Side-chain replacements in an antibody Fv against a Streptomyces TetR family regulator

The starting design is an antibody Fv modelled against a largely helical surface of a TetR family transcriptional regulator from Streptomyces.

Target: MDDELTTDEHLRALAALEAVVQNNDGALEVLAGGAPERPLAALLAAYGQHTLHRVLLAAYGVEATMTRDETGQRVAELNGDPMARIVFLLADSLHYQAVLAGDDDLVTAKRIGGSILLAIHAFTDADNQDALTLLRALRNEALRAG

Starting design: VH: QVQLQESGPGLVKPSETLSLTCTVSGFLIILYKSHWVRQAPGKGLEWLGVIGYFETTNYNTPFTSRLTISVDTSKNQFSLKLSSVTAADTAVYYCARMGFSALDHWGQGTLVTVSS VL: EIVLTQSPDFQSVTPKEKVTITCRASQSVEKFLHWYQQKPDQSPKLLIKHVKYLESGIPSRFSGSGSGTDFTLTINSLEAEDAATYYCQQSFIYPWTFGQGTKLEIK

Backbone model:
């Protein structure tokens, strides 16, 4: 896992996902213009992989307080589930798309954002309005931590 | 803290099987793809192979008949077995973690000498 | 298999000078090209991923450029601690391959 997303990168990714939900291309253009920061497509791919991995581990009952043996047993159950494989492959595909994109390729960034939002919808049964509520709560949590 | 550590015998006889284990900490092995790389004395880096999600593997062409990479998720370990070794297999063996197509963390390496 | 050819094989360099190392791929690897540093008796360390993105903790004097088949690692003001062997590596297609290495020494 690339676990080196900074607080600013967390906030930028969340703002970009809100802009994707709202179909606000102007906001995406503003968020993309921040050299020397990594391209928006790459940022969203990293955030999406981080999020998908955390959600999947939580779904298989992996908790931070577990012993190594307990964690290993839950990971073995996850490893035996072909549905978990699909999630890992989709997360990887986001990165390959981001690497192939140009530095200011907002179309690819929007597609990656859309894929993350589809995963949110599928996991939580949320619609776009529920997704906005969640993204804003996450943004407020990141601002309070920062 | 992300760490990888190779372990295994440093001396292996010709025609036998070289066997190494990489123990990882600071990350769950299932979330990453795990690689083996070696370096013969005074030579460059040679990629051996990878084990990825759900134990899928890819091996470098010269090793496809001799190399096995496996993973034990309950121990957070992956391992290498190279059969029918010769003196040409004498090298420092590294395990490494793949992050976004790059090898972002490496073990310290272990020298394996193939000698009678 | 994609062959990566580095140039030069060896270079002796004065501190504070600019150093350029090239890597040429036998076919396009697009942007799946990475640079590693290996100091004597140490493991390789990732410097630059995907052509130009510095790994966390790597000094800004290191930079990368290029695309497709021609890539360059630049050290803009060489420091004594940069004495090492540098490798390029492609992750575009299996088998993954490394360049033969470029050894930098300090005069």
């Amino acid at each position: 896992m690339d676990d080196e997303l900074t607080t600013d990168e967390h906030l930028r990714a969340l703002a970009a996902l809100e802009a994707v939900v709202q179909n606000n291309d102007g906001a995406l253009e503003v968020l993309a213009g921040g050299a020397p920061e990594r391209p928006l497509a790459a940022l969203l791919a990293a955030y999406g992989q981080h999020t998908l991995h955390r959600v999947l581990l939580a779904a298989y009952g992996v908790e931070a307080t577990m012993t190594r043996d307990e964690t290993g047993q839950r990971v073995a159950e996850l490893n035996g589930d072909p549905m978990a494989r699909i999630v890992f492959l989709l997360a990887d595909s986001l990165h390959y798309q981001a690497v192939l994109a140009g530095d200011d390729d907002l179309v690819t960034a929007k597609r990656i954002g859309g894929s993350i939002l589809l995963a949110i919808h599928a996991f939580t049964d949320a619609d776009n309005q529920d997704a906005l509520t969640l993204l804003r709560a996450l943004r407020n949590e990141a601002l309070r931590a920062g | 803290q992300v760490q990888l550590q190779e372990s295994g015998p440093g001396l292996v006889k010709p025609s036998e099987t070289l066997s190494l284990t990489c123990t990882v900490s600071g990350f769950l092995i299932i979330l990453y793809k795990s690689h083996w790389v070696r370096q013969a004395p005074g030579k460059g880096l040679e990629w051996l192979g990878v084990i990825g999600y759900f134990e899928t593997t890819n091996y470098n062409t010269p090793f496809t008949s001799r190399l096995t990479i496996s993973v034990d998720t309950s121990k957070n370990q992956f391992s290498l077995k190279l059969s029918s070794v010769t003196a040409a297999d004498t090298a420092v063996y590294y395990c490494a973690r793949m992050g976004f197509s790059a090898l972002d963390h490496w073990g310290q390496g272990t020298l394996v000498t193939v000698s009678s | 298999e994609i062959v990566l050819t580095q140039s030069p094989d060896f270079q002796s360099v004065t501190p504070k000078e600019k150093v350029t190392i090239t890597c040429r791929a036998s076919q396009s690897v697009e942007k799946f090209l990475h640079w590693y540093q290996q100091k004597p008796d140490q493991s390789p360390k990732l410097l630059i991923k995907h052509v130009k993105y510095l790994e966390s903790g790597i000094p800004s004097r290191f930079s990368g450029s290029g695309s497709g088949t021609d890539f360059t690692l630049t050290i803009n003001s060489l420091e004594a601690e940069d004495a090492a062997t540098y490798y390029c590596q492609q992750s575009f297609i299996y088998p993954w391959t490394f360049g033969q290495g470029t050894k930098l020494e300090i005069k």

All structures and verdicts here come from computation, not measurement. Binder residues carry H: or L: for the heavy or light chain and are numbered sequentially along each, while unprefixed residues belong to the target (so H95 is a target histidine).

The heavy chain supplies a hydrophobic patch, with H:L28, H:I30 and H:L31 lying across L57, V75, F88 and their neighbours, and H:F54 against N79, A84 and R85. H:K33 forms a salt bridge with D92, H:Y53 hydrogen bonds to the same aspartate, and H:F100 rests on H95. On the light chain, L:F32 covers Y96, V99 and L100, while L:K31, L:K52 and L:Y53 make polar contacts with the loop carrying A101 and D103. Each step is compared with the baseline, meaning the best design up to that point.

Step 1. The replacements are H:I30V+H:F100Y+L:Y53T. Beforehand, H:I30 touches V75 and N79, H:F100 touches H95, and L:Y53 lies on P39 and hydrogen bonds to D103. This variant probably binds the target worse, so the baseline stays. The model cannot place it reliably, which leaves no contacts to read and no way to divide the blame.

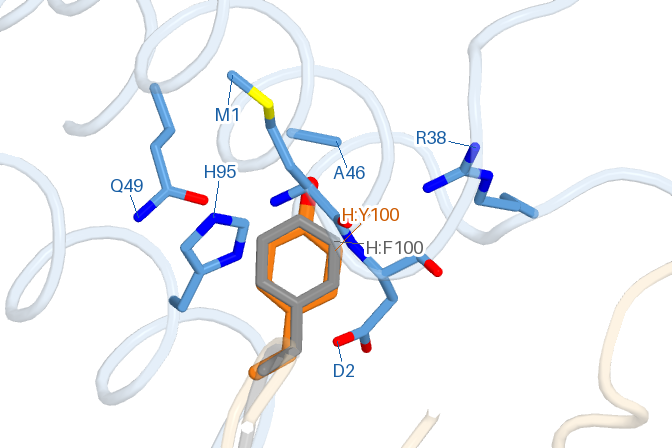
H:F100Y is shown with the old side chain in gray, the new one in orange, and target residues including A46, Q49 and H95 in blue. These views use one predicted model apiece and draw its polar contacts as dashes; the text goes by what most predictions agree on, which may be fewer bonds.

Step 2. L:K31F puts an aromatic ring in place of a CDR-L1 lysine that hydrogen bonds to the backbone of A101. The change sharply decreases predicted affinity and is dropped. No dependable pose emerges. Phenylalanine has neither a charge nor a side-chain hydrogen bond donor, so it may be a poor match for a loop offering exposed backbone and the acidic D103.

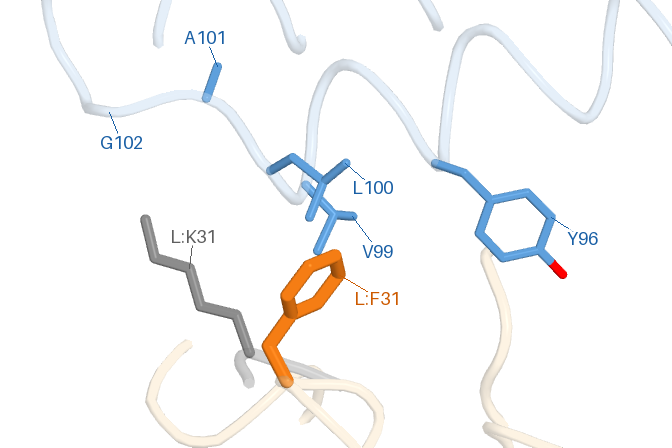
L:K31F is shown with target residues Y96, V99, L100, A101 and G102.

Step 3. H:F100L exchanges the CDR-H3 ring resting on H95 for a smaller, branched side chain. With this replacement, affinity is expected to rise, and it enters the baseline. The leucine still lies against H95, and its backbone now hydrogen bonds to that residue. A plausible reading is that leucine keeps the nonpolar contact while letting the loop settle more comfortably.

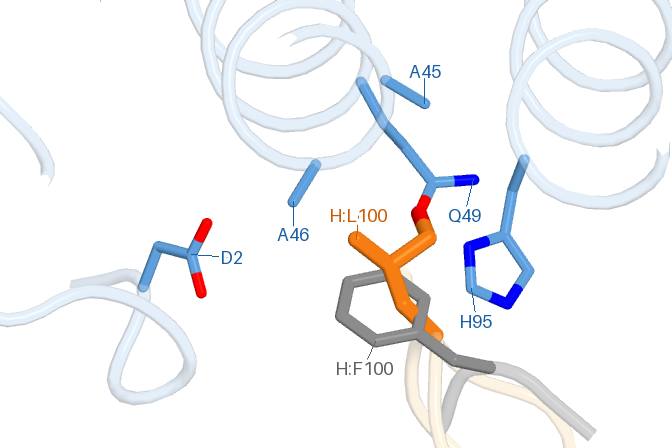
H:F100L is shown with target residues A45, A46, Q49 and H95.

Step 4. H:L28I+H:F54L+L:F32W reshapes three hydrophobic side chains. H:L28 touches L57 and T71, H:F54 sits among L78, N79, A84, R85 and F88, and L:F32 covers Y96, V99 and L100. Scoring suggests much poorer binding, and the set is discarded. The complex is too uncertain to interpret, though keeping each position hydrophobic is evidently not enough. Shape may matter at one or more of them.

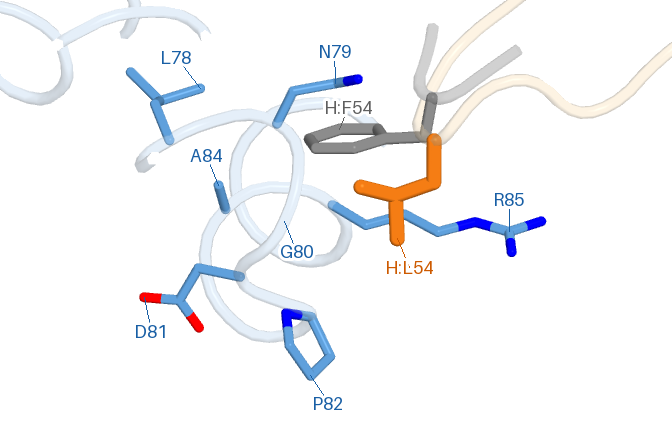
H:F54L is shown with target residues including L78, N79, P82 and R85.

Step 5. Next is H:I30V+L:Y53T+L:E55Q. H:I30 contacts V75 and N79, L:Y53 contacts P39 and D103, and L:E55 has no consistent partner. Under these replacements, predicted affinity goes down steeply, so none is kept. H:V30 retains the isoleucine's partners, L:T53 makes no lasting contact, and L:Q55 only grazes D3. Elsewhere, H:L31 leaves L57, and H:F54 trades L78 and F88 for G80, D81 and P82. Giving up the tyrosine's contacts with little in return could be the cost, but this step does not isolate it.

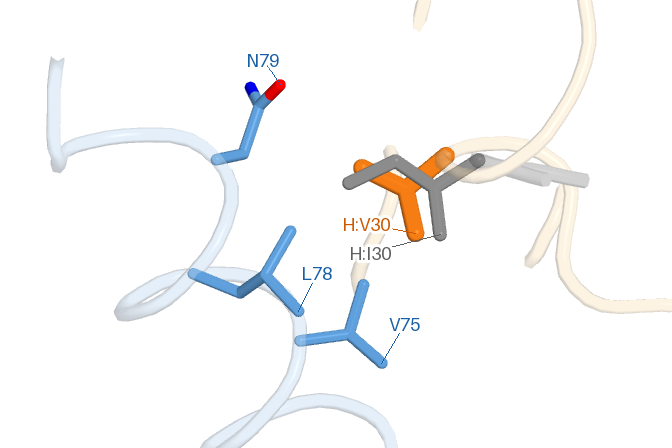
H:I30V is shown with target residues V75, L78 and N79.

Step 6. H:L100M replaces the leucine that lies against H95 and bonds to it through its backbone. The variant is predicted to bind worse, and leucine stays. Methionine preserves both interactions and also reaches A46 and Q49, so the contacts do not explain the loss. Its more flexible chain may cost more to hold still than the extra reach returns.

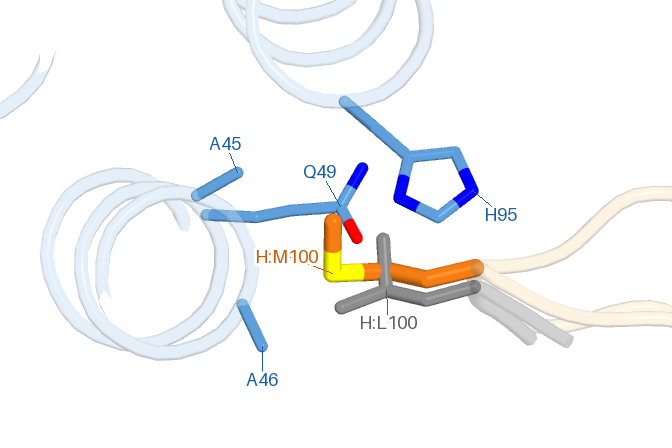
H:L100M is shown with target residues A45, A46, Q49 and H95.

Step 7. H:L100T+L:K31Y+L:F32V alters the leucine on H95, the lysine bonded to A101, and the ring over Y96, V99 and L100. Together they greatly decrease computed affinity, leaving the baseline as it is. There is no trustworthy pose. Threonine and valine both offer less nonpolar surface, and an aromatic replacement for L:K31 echoes step 2, so any of the three could contribute.

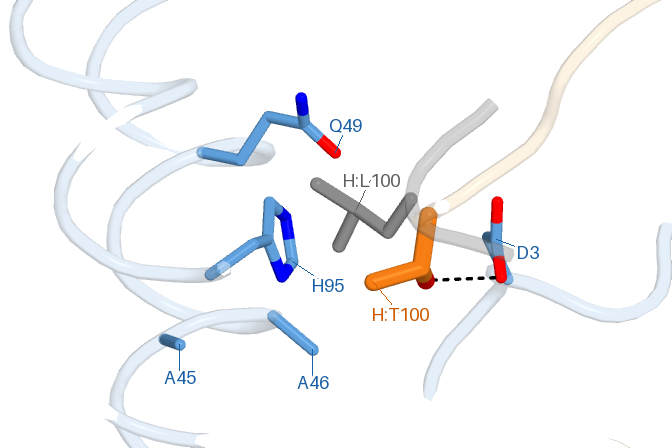
H:L100T is shown with target residues including A46, Q49 and H95.

Step 8. In H:I30V+H:G99H+L:K49D, only the isoleucine starts with regular target contacts, at V75 and N79. Should the binder carry all three, its affinity is predicted to rise, and this becomes the baseline. H:V30 keeps the same partners, H:H99 rests against E4 and hydrogen bonds to Q49, and the framework residue L:D49 forms a salt bridge with R38. Meanwhile H:L28 leaves T71, and H:F54 trades L78 and F88 for G80. The new polar contacts are the likeliest source of the gain, with aspartate complementing an arginine that lysine would repel, but no single replacement can be credited.

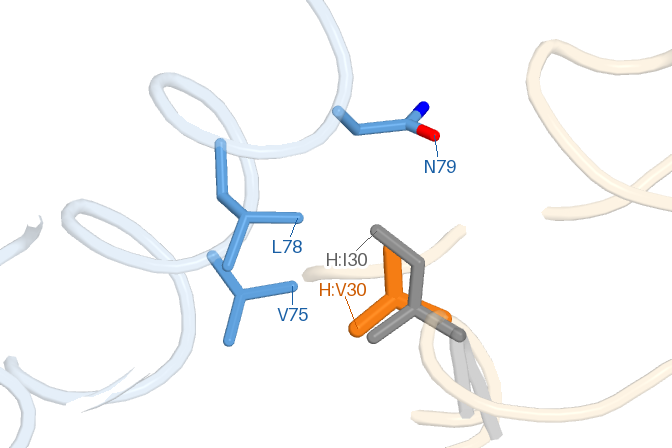
H:I30V is shown beside V75, L78 and N79 of the target.

Step 9. H:L28Q introduces an amide where leucine touches L57 and V75. Scoring it suggests poorer binding, so leucine remains. The glutamine only brushes L57, V62 and T71, and nearby contacts shuffle, with H:V30 trading N79 for L57 and H:Y32 gaining a hydrogen bond to E4. This largely nonpolar patch probably offers an amide little compensation for shedding its water.

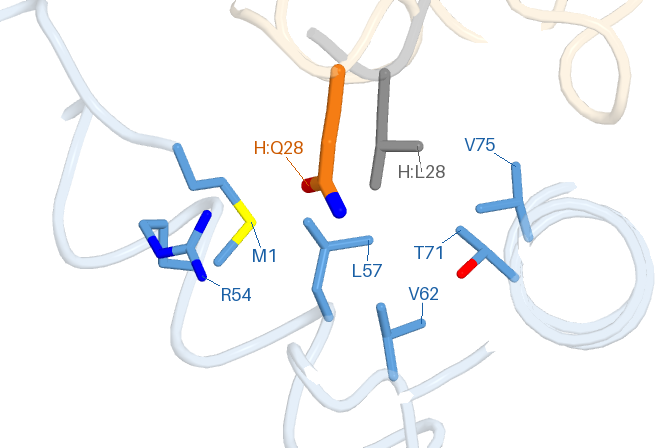
H:L28Q is shown with target residues including L57, V62, T71 and V75.

Step 10. L:K52R replaces the CDR-L2 lysine that forms a salt bridge with D103. Under this change, modelled affinity holds roughly steady, and the baseline keeps lysine. Arginine makes the same bridge, suggesting that either positive side chain serves. The hydrogen bond from L:K31 to A101 disappears with little apparent cost, so losing that bond alone is unlikely to explain step 2.

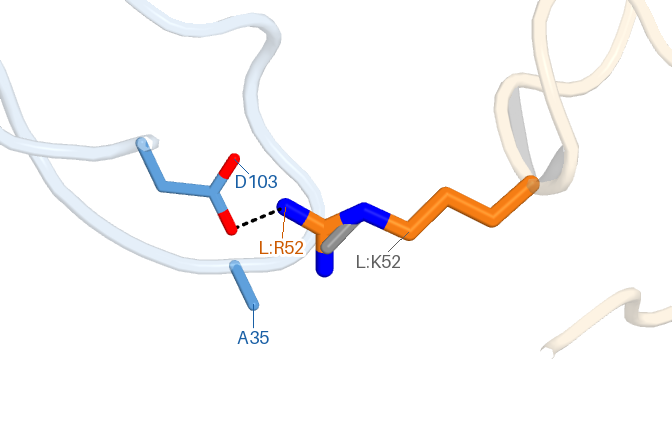
L:K52R is shown with target residues A35 and D103.

Step 11. H:L100Y puts a phenolic ring where leucine now touches A46 as well as H95, with a backbone hydrogen bond to the latter. The variant is predicted to bind worse and is set aside. Tyrosine touches both residues but lacks the backbone bond. H:H99 also loses its bond to Q49, while L:Y53 regains one to D103. As with the original phenylalanine, a ring seems to fit here less well than leucine.

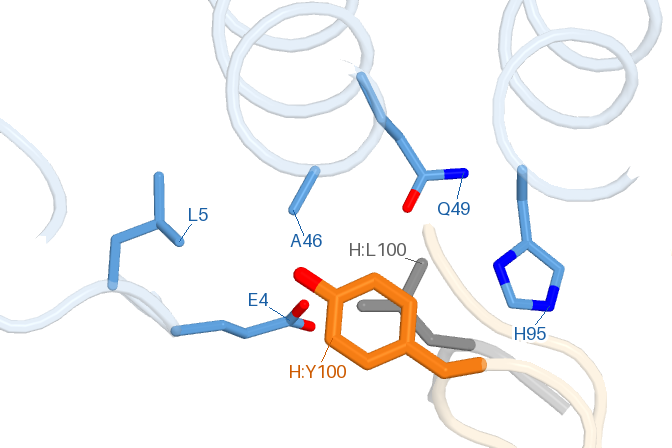
H:L100Y is shown with target residues including E4, A46, Q49 and H95.

Step 12. L:Y53T, on its own, shortens a side chain that in this baseline lies along E37, R38 and P39. The change increases predicted affinity and is carried forward. Threonine touches only R38, but L:L54 gains a backbone-to-backbone hydrogen bond with P36, and L:K52 reaches A35. H:Y32 bonds to E4 and the acidic H:D104 is no longer close to that glutamate, although the H:R97 bridge to E4 and the H:H99 bond to Q49 are lost. The smaller residue probably lets CDR-L2 approach the target loop. It also appears in the losing sets of steps 1 and 5, so either its companions there are responsible or it depends on the newer background, perhaps on L:D49.

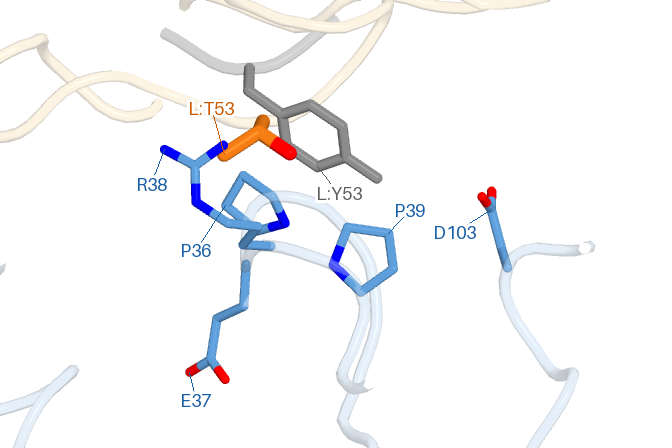
L:Y53T is shown with target residues P36, E37, R38, P39 and D103.

Step 13. H:L100K+L:D49K+L:T53Y replaces the leucine on A46 and H95 and reverts both light-chain residues that engage R38. With this set, affinity is expected to fall a long way, and it is not adopted. The model finds no convincing placement. Likely liabilities include a charge in leucine's niche, a lysine facing R38 and the undoing of step 12, though their shares are unknown.

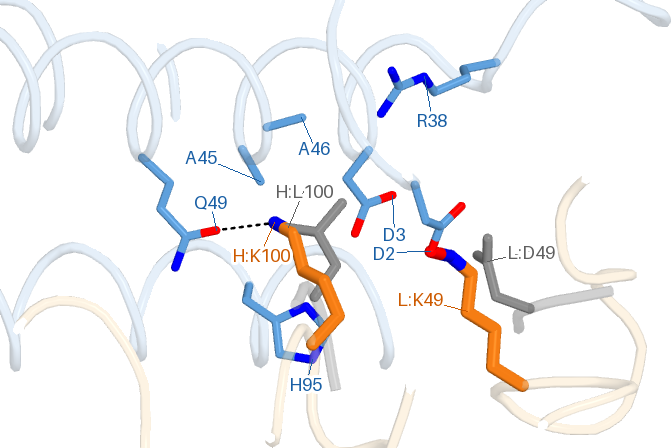
H:L100K+L:D49K is shown with target residues including R38, A46, Q49 and H95.

Step 14. H:R97S removes a CDR-H3 arginine that has no persistent target contact in the baseline. Scoring suggests far poorer binding, so arginine stays. Serine makes no regular contact either, but H:D104 comes close to E4 again, H:Y32 loses its bond to E4 and its contact with H53, and H:L31 loses a backbone hydrogen bond to H53. Added contacts at T71 and V75 do not compensate. The arginine may work indirectly, supporting the loops and offsetting the nearby negative charges.

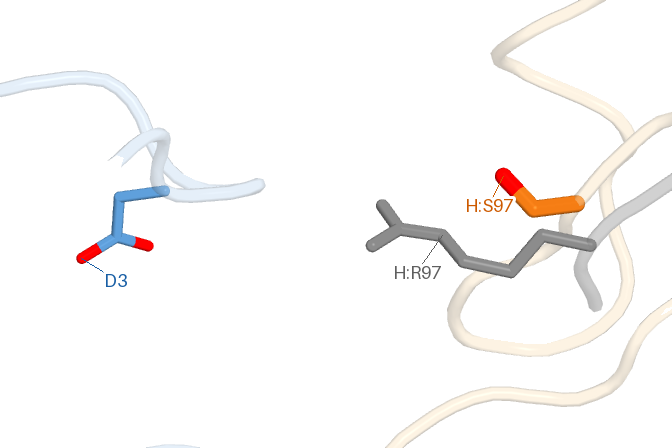
H:R97S is shown with target residue D3.

Step 15. H:L28Y+H:Y32R+L:L54Y changes the leucine on L57 and V75, the tyrosine on E4 and H53, and the leucine bonded through its backbone to P36. Under this combination, computed affinity goes down heavily, and the baseline stands. H:Y28 touches L57, V62 and T71 but not V75, while H:R32 forms a salt bridge with E4 and a hydrogen bond to H53. L:Y54 still touches P36 without the backbone bond, and the H:L31 backbone bond to H53 and the L:K52 contact with A35 also go. The new side chains may displace the loops enough to outweigh the salt bridge, but their effects cannot be separated.

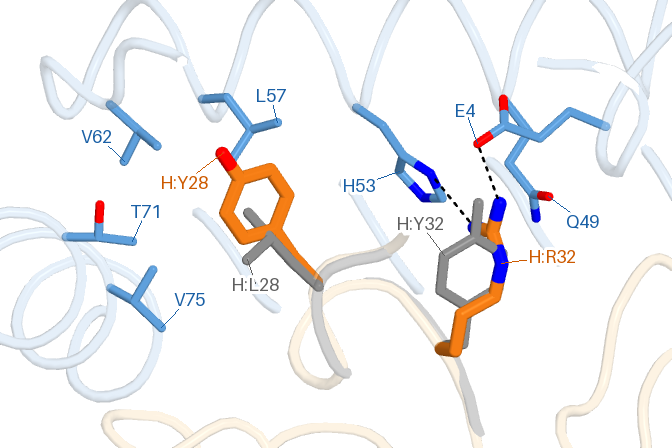
H:L28Y+H:Y32R is shown with target residues including E4, H53, L57, V62 and T71.

The best design overall is the one from step 12, carrying H:I30V+H:G99H+H:F100L+L:K49D+L:Y53T. It is predicted to bind far better than the start, and its interface is modelled with confidence.

Final design: VH: QVQLQESGPGLVKPSETLSLTCTVSGFLIVLYKSHWVRQAPGKGLEWLGVIGYFETTNYNTPFTSRLTISVDTSKNQFSLKLSSVTAADTAVYYCARMHLSALDHWGQGTLVTVSS VL: EIVLTQSPDFQSVTPKEKVTITCRASQSVEKFLHWYQQKPDQSPKLLIDHVKTLESGIPSRFSGSGSGTDFTLTINSLEAEDAATYYCQQSFIYPWTFGQGTKLEIK

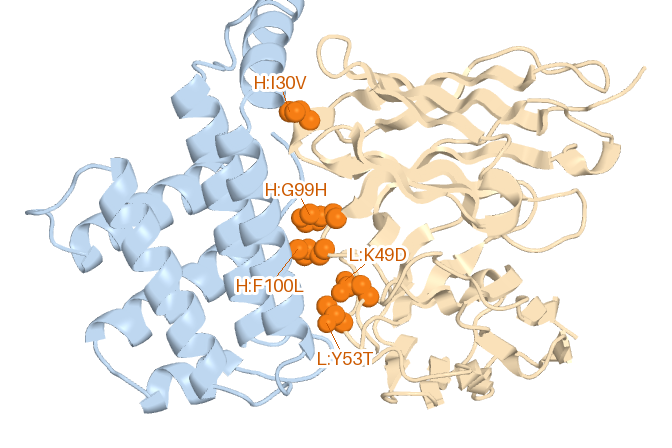
The final complex is shown with the target in pale blue, the binder in pale orange, and side chains that differ from the start as orange spheres.

For the heavy chain, the predictions favor nonpolar side chains over L57, V75 and F88, supplied by H:L28, H:V30 and H:L31, with H:F54 alongside on P82 and R85. Against A46 and H95 they favor the compact, branched H:L100, which beats phenylalanine, methionine and tyrosine in direct comparisons. H:Y32 and H:H99 meet E4, and H:R97 is worth keeping despite its lack of direct contact. H:K33 and H:Y53 provide a positive charge and a hydroxyl for D92, although neither is varied here.

For the light chain, the favored design keeps the aromatic L:F32 on Y96, V99 and L100 and matches the target's charges, with L:K31 and L:K52 at D103 (arginine also serves for the latter) and L:D49 at R38. In that setting the small L:T53 is preferred, and the backbone of L:L54 pairs with P36. The predictions argue against an amide in place of H:L28, a ring in place of L:K31, and a larger or more flexible side chain in place of H:L100. They also suggest caution with any replacement that disturbs the backbone hydrogen bonds to H53 and P36, even when it adds contacts of its own.